An antibody Fv against a DUF7662 domain

A leucine on a short helix, met by several heavy-chain side chains at once, is the most distinctive residue of this site on the DUF7662 domain-containing protein from Hyphomicrobiales. The structures here are predictions, and every change in binding comes from a computational model judging those interfaces, with nothing measured.

Target sequence: MATYEMLTHYLAGRRENELILSLDKIEEIIGSPLPVTARKRPQYWANVVKDEQRSPPNRAARKAGYQAFLIPSLQQVRFLKSQN

Starting Fv: VH: EVQLQESGPSLVKPSQTLSLTCSVTGDSVTSHDWSWIRKFPGNKLEYMGYINSSGKTNYHPSLKSRISITRDTSKNQYYLQLNSVTTEDTATYYCASILGSVWGAGTTVTVSS VL: DIVLTQSPATLSVTPGDSVSLSCRASQSVGTLLHWYQQKSHESPRLLIKYADVLQSGIPSRFSGSGSGTDFTLSINSVETEDFGMYFCQQIWDLPLTFGGGTKLEIK

Structure prediction before any mutation:
Amino acid sequence: MATYEMLTHYLAGRRENELILSLDKIEEIIGSPLPVTARKRPQYWANVVKDEQRSPPNRAARKAGYQAFLIPSLQQVRFLKSQN
Amino acid sequence: EVQLQESGPSLVKPSQTLSLTCSVTGDSVTSHDWSWIRKFPGNKLEYMGYINSSGKTNYHPSLKSRISITRDTSKNQYYLQLNSVTTEDTATYYCASILGSVWGAGTTVTVSS
Amino acid sequence: DIVLTQSPATLSVTPGDSVSLSCRASQSVGTLLHWYQQKSHESPRLLIKYADVLQSGIPSRFSGSGSGTDFTLSINSVETEDFGMYFCQQIWDLPLTFGGGTKLEIK
Repeated sequence: MATYEMLTHYLAGRRENELILSLDKIEEIIGSPLPVTARKRPQYWANVVKDEQRSPPNRAARKAGYQAFLIPSLQQVRFLKSQN
Repeated sequence: EVQLQESGPSLVKPSQTLSLTCSVTGDSVTSHDWSWIRKFPGNKLEYMGYINSSGKTNYHPSLKSRISITRDTSKNQYYLQLNSVTTEDTATYYCASILGSVWGAGTTVTVSS
Repeated sequence: DIVLTQSPATLSVTPGDSVSLSCRASQSVGTLLHWYQQKSHESPRLLIKYADVLQSGIPSRFSGSGSGTDFTLSINSVETEDFGMYFCQQIWDLPLTFGGGTKLEIK
């Protein structure tokens, strides 16, 4: 069972405006495999129009004040601190 | 501050294996993702492949049958091995972070009889 | 493979001119495009990451724009230290590829 609160906690402890985590590192943080969609579909990580349609990792990142962007070629996610 | 330095032979004979070392200072070799890139005569750049922090590799398809990228955490180094070289492998070889923020100085390798 | 076509191949300018360098991708790469500078006898240096983000330590006269297939590197008021080669690189899909480069030279 994935613990996406661990991703929120990890990101909330950071001060960097930008950090990049591999999908494998994110799996270590949450304690479970990511779905295939998370590895292939950039929109799984990016903001969506409706809050109810946000994926668990998108919601976890936003709770910590980060936007998330998949880099499919490198199997990494760029986390960028939201302004305000 | 992370710094990268290439080392290895400047001359390799055709059909031999080219072996290069990238020495990493300022952080652990397992803390980042690393690549090899080469520049041919005529200023053409080719991304050869990478090794990520978990040890997984990916190689350019045209090189996949003869390239190997490995690392040694005790020496804080990562390596390029390119088998069966030809004169077309003559280039300046760079080690670099995978996203391109840090580069070594480069080492010129000539493949000649 | 994603082909990146840079134009012009050579751009001759006088210091103080403002210039734009083009990089066109054979298919969309979103914003996953980087720009590098390489001067004679030096390693490449990252200038712009993710199409429009200035790398730390790079002068503000450099800027990038574009998304999808058409990208531009702009240099406002070229300085003498800016002459050299400029390469774009896509990081959207494997294999990672570079453009053929633009040479910026003194007129």

Numbering runs sequentially along each chain. Antibody residues are marked heavy or light, and unmarked residues are the target's. That leucine, Leu74, follows Pro72 and Ser73 in the helix, while neighbouring strands supply Ile20, Ile71 and the polar Glu18, Gln76 and Arg78. Another helix carries Asp24 and Glu28. Each design is built on and compared with the baseline, the best sequence so far.

The first design is heavy Ile98→Leu/light Thr31→Ile/light Ile91→Leu. Heavy Ile98 rests against Leu74, light Ile91 makes a backbone hydrogen bond with Ser73, and light Thr31 has no lasting contact. The combination is predicted to impair binding severely. No reliable complex emerges, and the responsible swap cannot be identified.

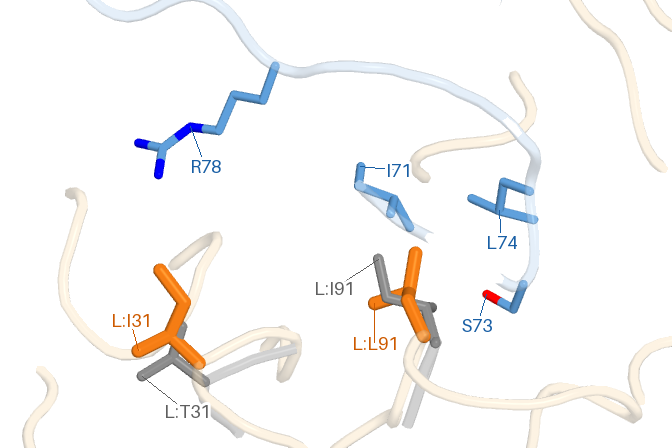
Light Ile91→Leu/light Thr31→Ile with target Ile71, Ser73, Leu74 and Arg78, showing old side chains in gray, new ones in orange and the target in blue. Only one of the repeated predictions is pictured each time, with dashes for its possible hydrogen bonds; the text counts only contacts that most of the models share.

Light Asp93→Pro replaces a CDR-L3 residue that only grazes Ser73. By the model, this design is far less likely to bind. Its placement becomes uncertain, perhaps because proline restricts the backbone beside light Trp92, whose main chain bonds to that of Ser73.

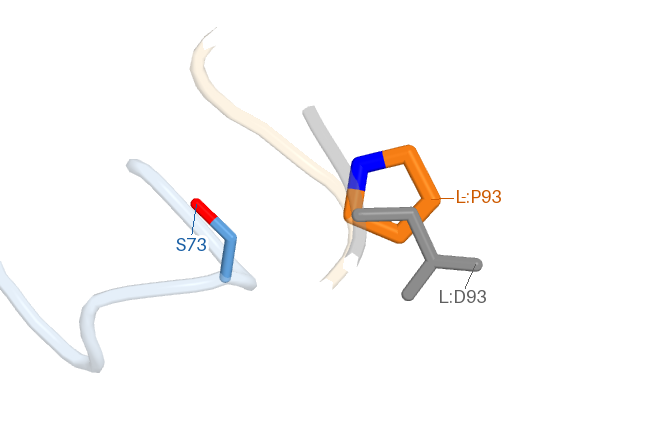
Light Asp93→Pro, laid onto the baseline pose, with target Ser73.

In heavy Asn52→Ser/light Thr31→Val/light Trp92→Met, only the tryptophan has steady contacts, covering Pro42 and Pro72 besides its backbone bond. Predicted binding is greatly impaired, and no dependable pose remains. Aromatic rings stack well on prolines, making the lost indole a plausible but untested cause.

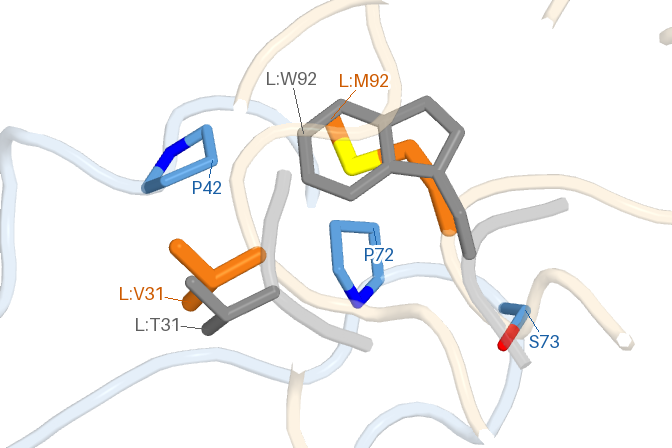
Light Trp92→Met/light Thr31→Val with target Pro42, Pro72 and Ser73.

Light Leu32→Val shortens a CDR-L1 side chain lying against Ile71. The model finds binding much less likely and cannot settle on a complex. Valine is equally nonpolar in character, so the trouble is probably its reach or its branching near the backbone.

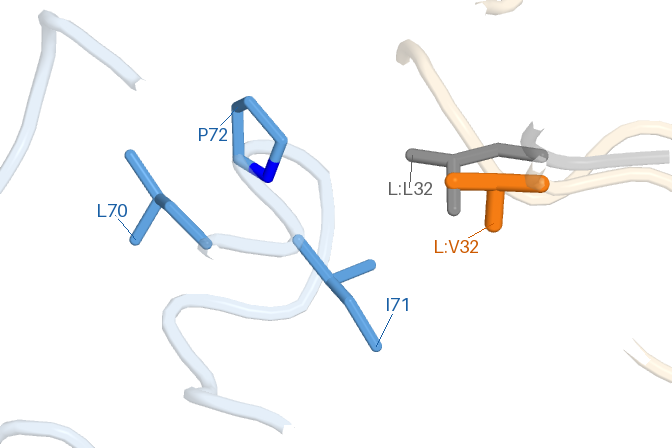
Light Leu32→Val with target Leu70, Ile71 and Pro72.

Heavy Asp33→Thr alters the CDR-H1 residue that hydrogen-bonds to Gln76. Predicted binding is essentially unchanged, and the baseline stays. Threonine just brushes Gln76, and heavy Tyr50 loses its packing on Leu74, so neither contact appears indispensable here.

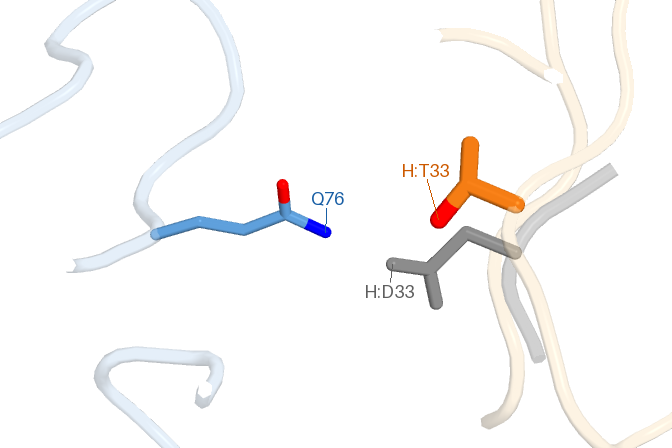
Heavy Asp33→Thr with target Gln76.

Heavy Ile98→Trp puts a large ring where the CDR-H3 isoleucine meets Leu74. The swap is predicted to impair binding sharply. With no credible pose to inspect, the likeliest reading is that the indole overfills the space.

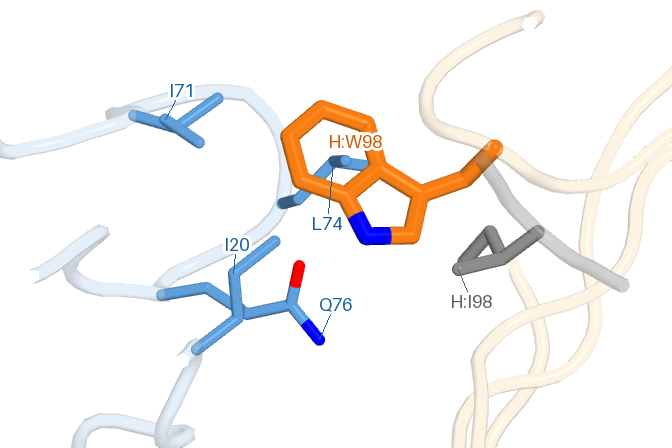
Heavy Ile98→Trp with target Ile20, Ile71, Leu74 and Gln76.

Light Asp93→Ser returns to the position at the edge of Ser73. This design is more likely to bind, by the model, and becomes the baseline. The serine itself still makes only slight contact, but heavy Asn52 gains a hydrogen bond to Asp24, heavy Ser54 gains one to Glu28, and heavy Leu99 reaches Ile71, while light Trp92 loses its backbone bond. A small, neutral residue that leaves the backbone flexible may let the whole Fv seat differently.

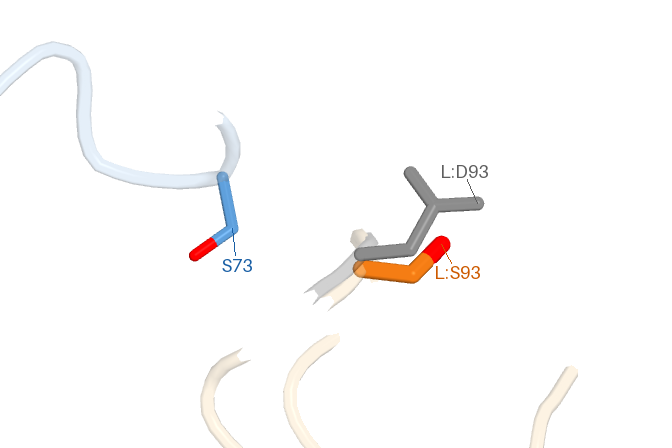
Light Asp93→Ser with target Ser73.

Heavy Ser54→Asn enlarges the CDR-H2 residue now bonded to Glu28. The model predicts impaired binding. Asparagine skims Asp24 and Glu28 without bonding to either, suggesting that its amide fits poorly against this helix.

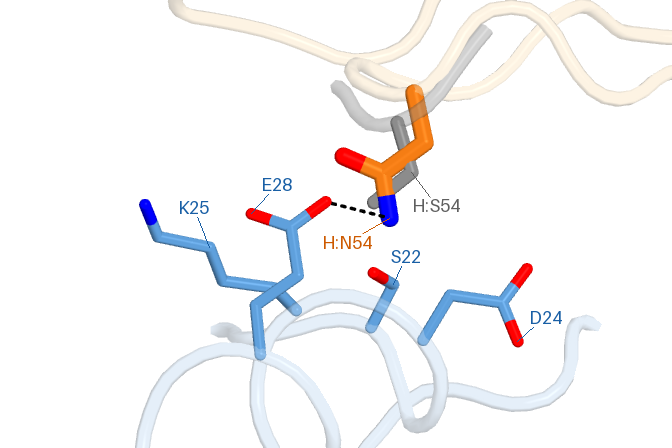
Heavy Ser54→Asn with target Ser22, Asp24, Lys25 and Glu28.

Light Leu94→Tyr changes a side chain that leans on Ser73. It is predicted to improve binding and is carried forward. Tyrosine keeps that contact, and the backbone bond between light Trp92 and Ser73 returns. The broad ring may steady CDR-L3 against the helix.

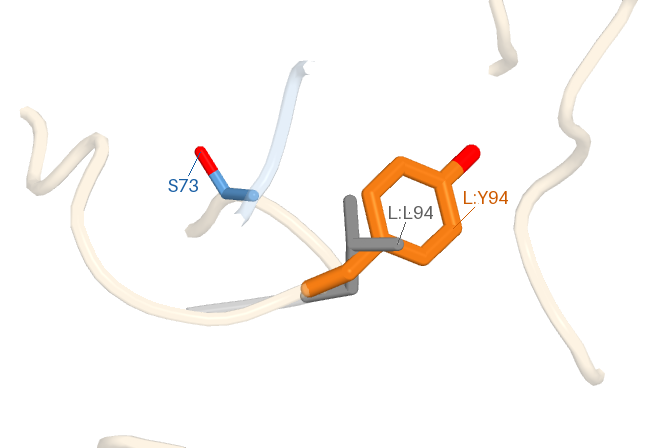
Light Leu94→Tyr with target Ser73.

Further along the loop, light Leu96→Phe replaces a residue in contact with Leu74. Binding becomes far less likely in the model, which finds no convincing pose. As at heavy position 98, an aromatic ring probably crowds the target leucine.

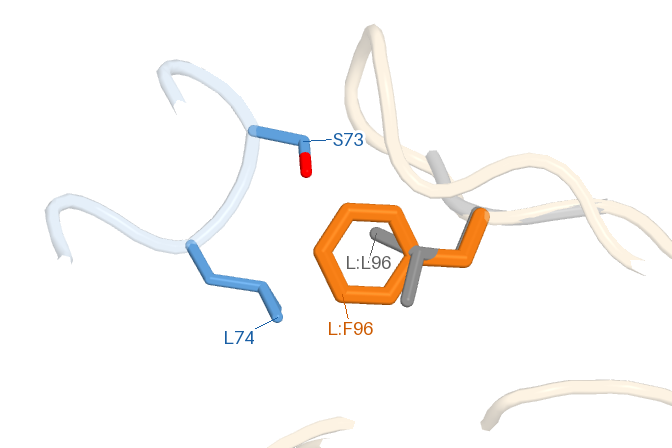
Light Leu96→Phe, laid onto the baseline pose, with target Ser73 and Leu74.

Heavy Leu99→Thr affects the CDR-H3 residue that spans Ile20, Ile71 and Leu74. A large impairment of binding is predicted. Threonine holds none of these contacts, and although light Tyr50 picks up Ile71, heavy Asn52 leaves Ser22 and heavy Ser54 loses Glu28. A short, polar side chain seems unable to bridge this hydrophobic patch.

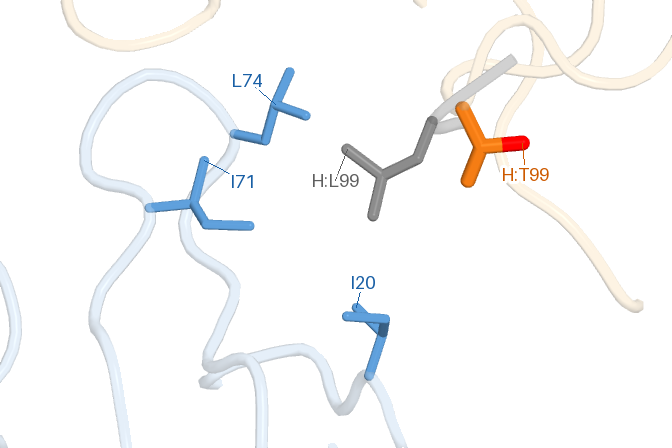
Heavy Leu99→Thr with target Ile20, Ile71 and Leu74.

The next design is heavy Ser54→Ala/light Ile91→Leu/light Tyr94→Phe. The serine bonds to Glu28, the isoleucine touches Ile71 and makes a backbone bond with Ser73, and the tyrosine lies on Ser73. Together the swaps are predicted to improve binding, and all enter the baseline. Alanine only grazes Asp24 and Glu28, leucine keeps the backbone bond without the Ile71 contact, phenylalanine stays on Ser73, and light Leu96 now touches Ser73 too. Closer packing around that serine may explain the gain, though no single swap can be credited. The Glu28 bond is evidently expendable here, so size may have been asparagine's problem at heavy position 54.

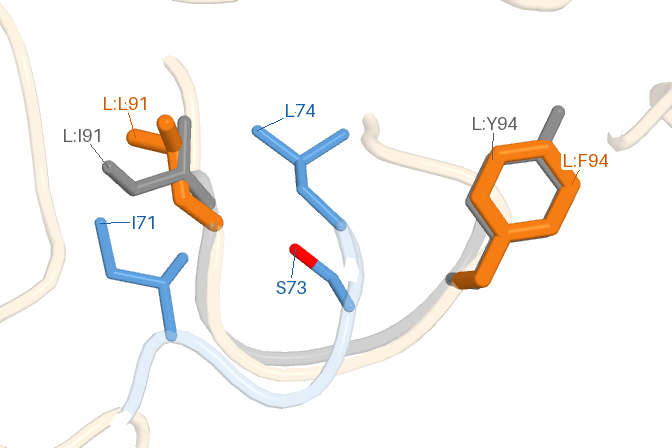
Light Ile91→Leu/light Tyr94→Phe with target Ile71, Ser73 and Leu74.

Light Thr31→Ile/light Val53→Ile/light Leu96→Phe changes a residue without steady contact, one on the fringe of Arg78, and one against Ser73 and Leu74. By the model, the result is much less likely to bind, and it has no trustworthy pose. The phenylalanine had this effect alone and may suffice again.

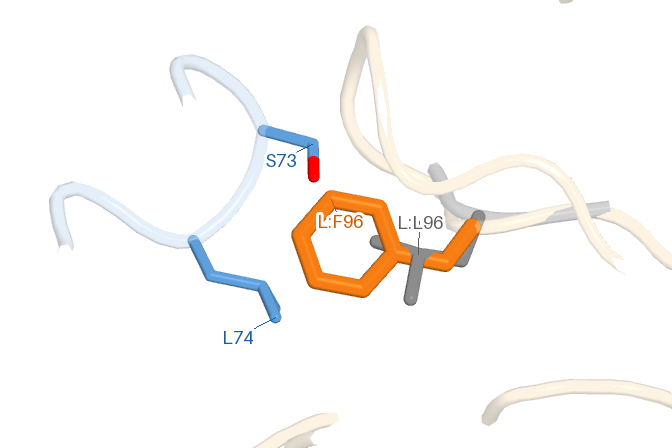
Light Leu96→Phe, laid onto the baseline pose, with target Ser73 and Leu74.

Heavy Ile98→Ser/light Val53→Ile/light Phe94→Leu involves residues that meet Leu74, Arg78 (faintly) and Ser73, respectively. Predicted binding is strongly impaired. Each replacement keeps its partner and heavy Tyr50 gains a bond to the Ser73 backbone, but light Leu96 slips off Ser73. The contacts explain little, although smaller side chains at heavy 98 and light 94 presumably bury less surface.

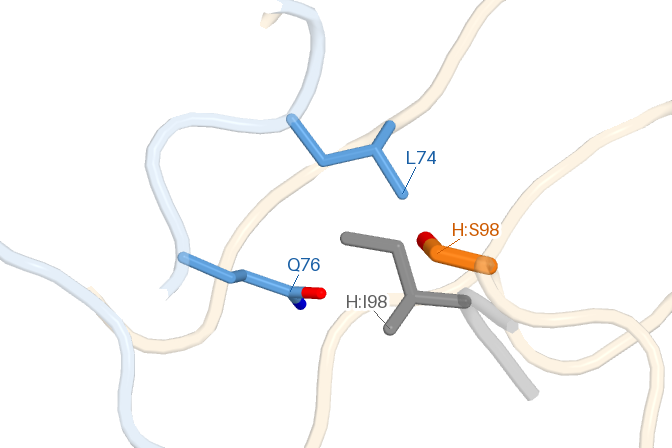
Heavy Ile98→Ser with target Leu74 and Gln76.

Light Leu91→Ile/light Ser93→Glu/light Phe94→Leu changes the backbone-bonding, grazing and packing residues around Ser73. The model rates this design far less likely to bind. Those contacts persist and isoleucine regains Ile71, yet light Leu96 again loses Ser73. The loop now resembles its starting form, acidic at 93 and without a ring at 94, which may undo the earlier gains.

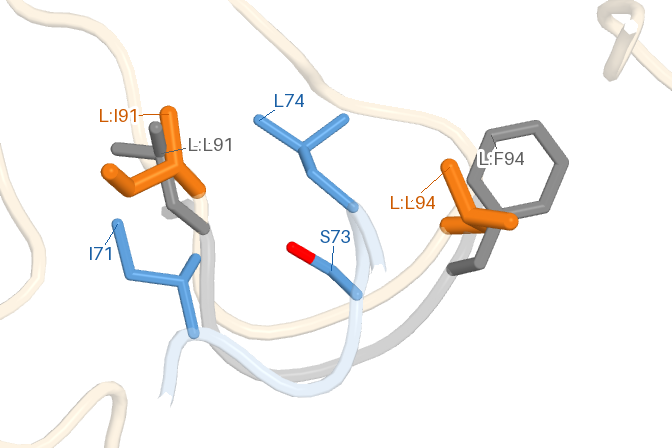
Light Leu91→Ile/light Phe94→Leu with target Ile71, Ser73 and Leu74.

Light Gly30→Phe adds a ring at a CDR-L1 position with no steady target contact. It makes little difference to predicted binding and is not kept. The phenylalanine finds no partner either, apparently being too far from the target.

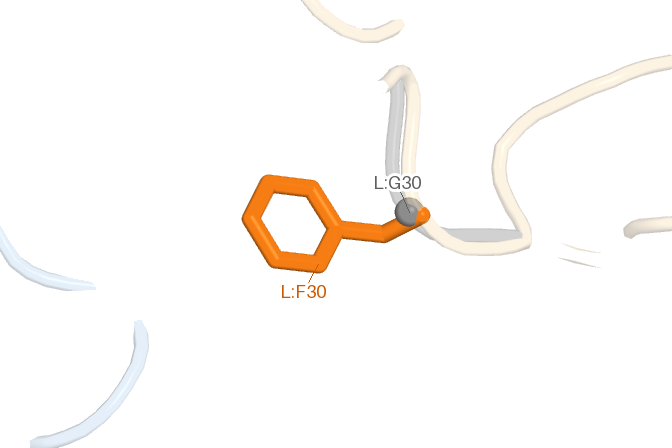
Light Gly30→Phe, with no target residue near enough to draw.

In heavy Tyr50→Leu/light Tyr50→Arg/light Leu91→Arg, the heavy tyrosine packs against Leu74 and bonds to its backbone, the light tyrosine lies on Arg78, and the leucine makes the backbone bond with Ser73. These swaps are predicted to impair binding greatly, leaving no reliable complex. Lost rings and new positive charge near Arg78 could both contribute.

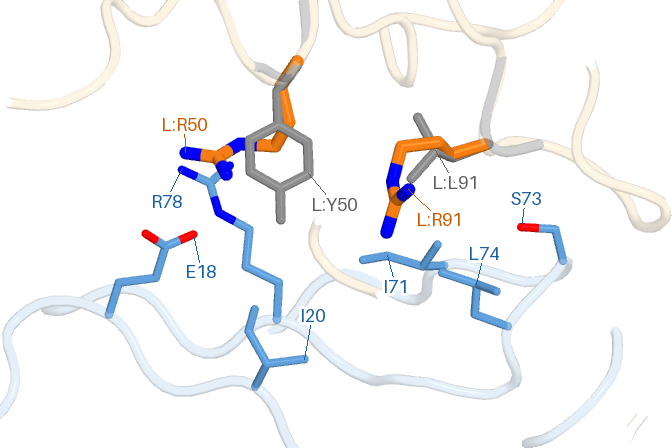
Light Tyr50→Arg/light Leu91→Arg, laid onto the baseline pose, with target Glu18, Ile20, Ile71, Ser73, Leu74 and Arg78.

Light Leu91→Asp changes that same Ser73-bonding residue alone. Binding is much less likely, by the model, and the pose is unresolved. Although aspartate could make the same backbone bond, burying its charge near Ile71 and Leu74 is probably costly.

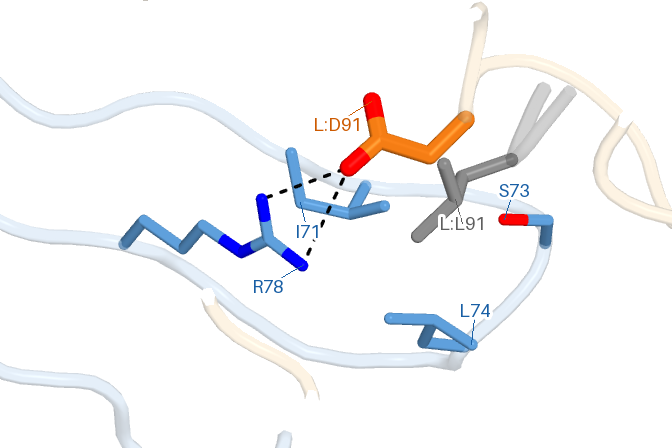
Light Leu91→Asp with target Ile71, Ser73, Leu74 and Arg78.

The best design overall thus carries heavy Ser54→Ala/light Ile91→Leu/light Asp93→Ser/light Leu94→Phe. It is far more likely to bind than the starting Fv, by the model, though confidence in its interface is only moderate.

Final Fv: VH: EVQLQESGPSLVKPSQTLSLTCSVTGDSVTSHDWSWIRKFPGNKLEYMGYINSAGKTNYHPSLKSRISITRDTSKNQYYLQLNSVTTEDTATYYCASILGSVWGAGTTVTVSS VL: DIVLTQSPATLSVTPGDSVSLSCRASQSVGTLLHWYQQKSHESPRLLIKYADVLQSGIPSRFSGSGSGTDFTLSINSVETEDFGMYFCQQLWSFPLTFGGGTKLEIK

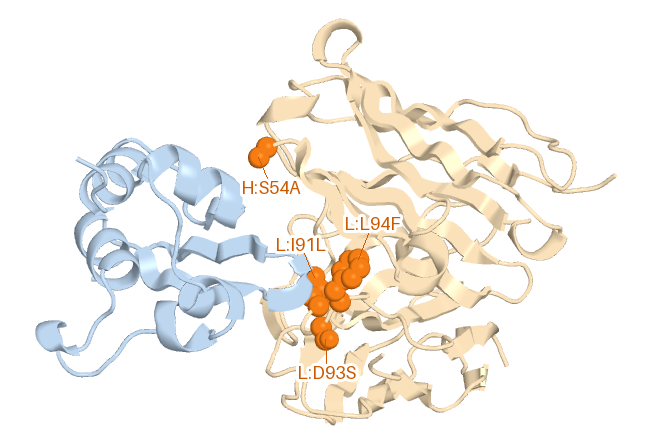
The final complex, with the target pale blue, the Fv pale orange and side chains that differ from the start as orange spheres.

The predictions favor a binder that covers Ile20, Ile71 and Leu74 with closely fitted aliphatic side chains: isoleucine at heavy 98 and leucine at heavy 99, light 32 and light 96. Around Ser73 they favor a nonpolar residue at light 91, a small neutral one at light 93 and an aromatic ring at light 94. The best design also keeps light Trp92 over the prolines, the heavy and light Tyr50 rings against Leu74 and Arg78, and salt bridges from heavy Lys56 to Asp24 and light Lys49 to Glu18, though none is tested alone. Heavy 54 seems best kept small, while heavy 33 and light 30 tolerate the swaps tried. The changes to avoid are rings at heavy 98 or light 96, shorter side chains at heavy 99 or light 32, charge at light 91 and proline at light 93.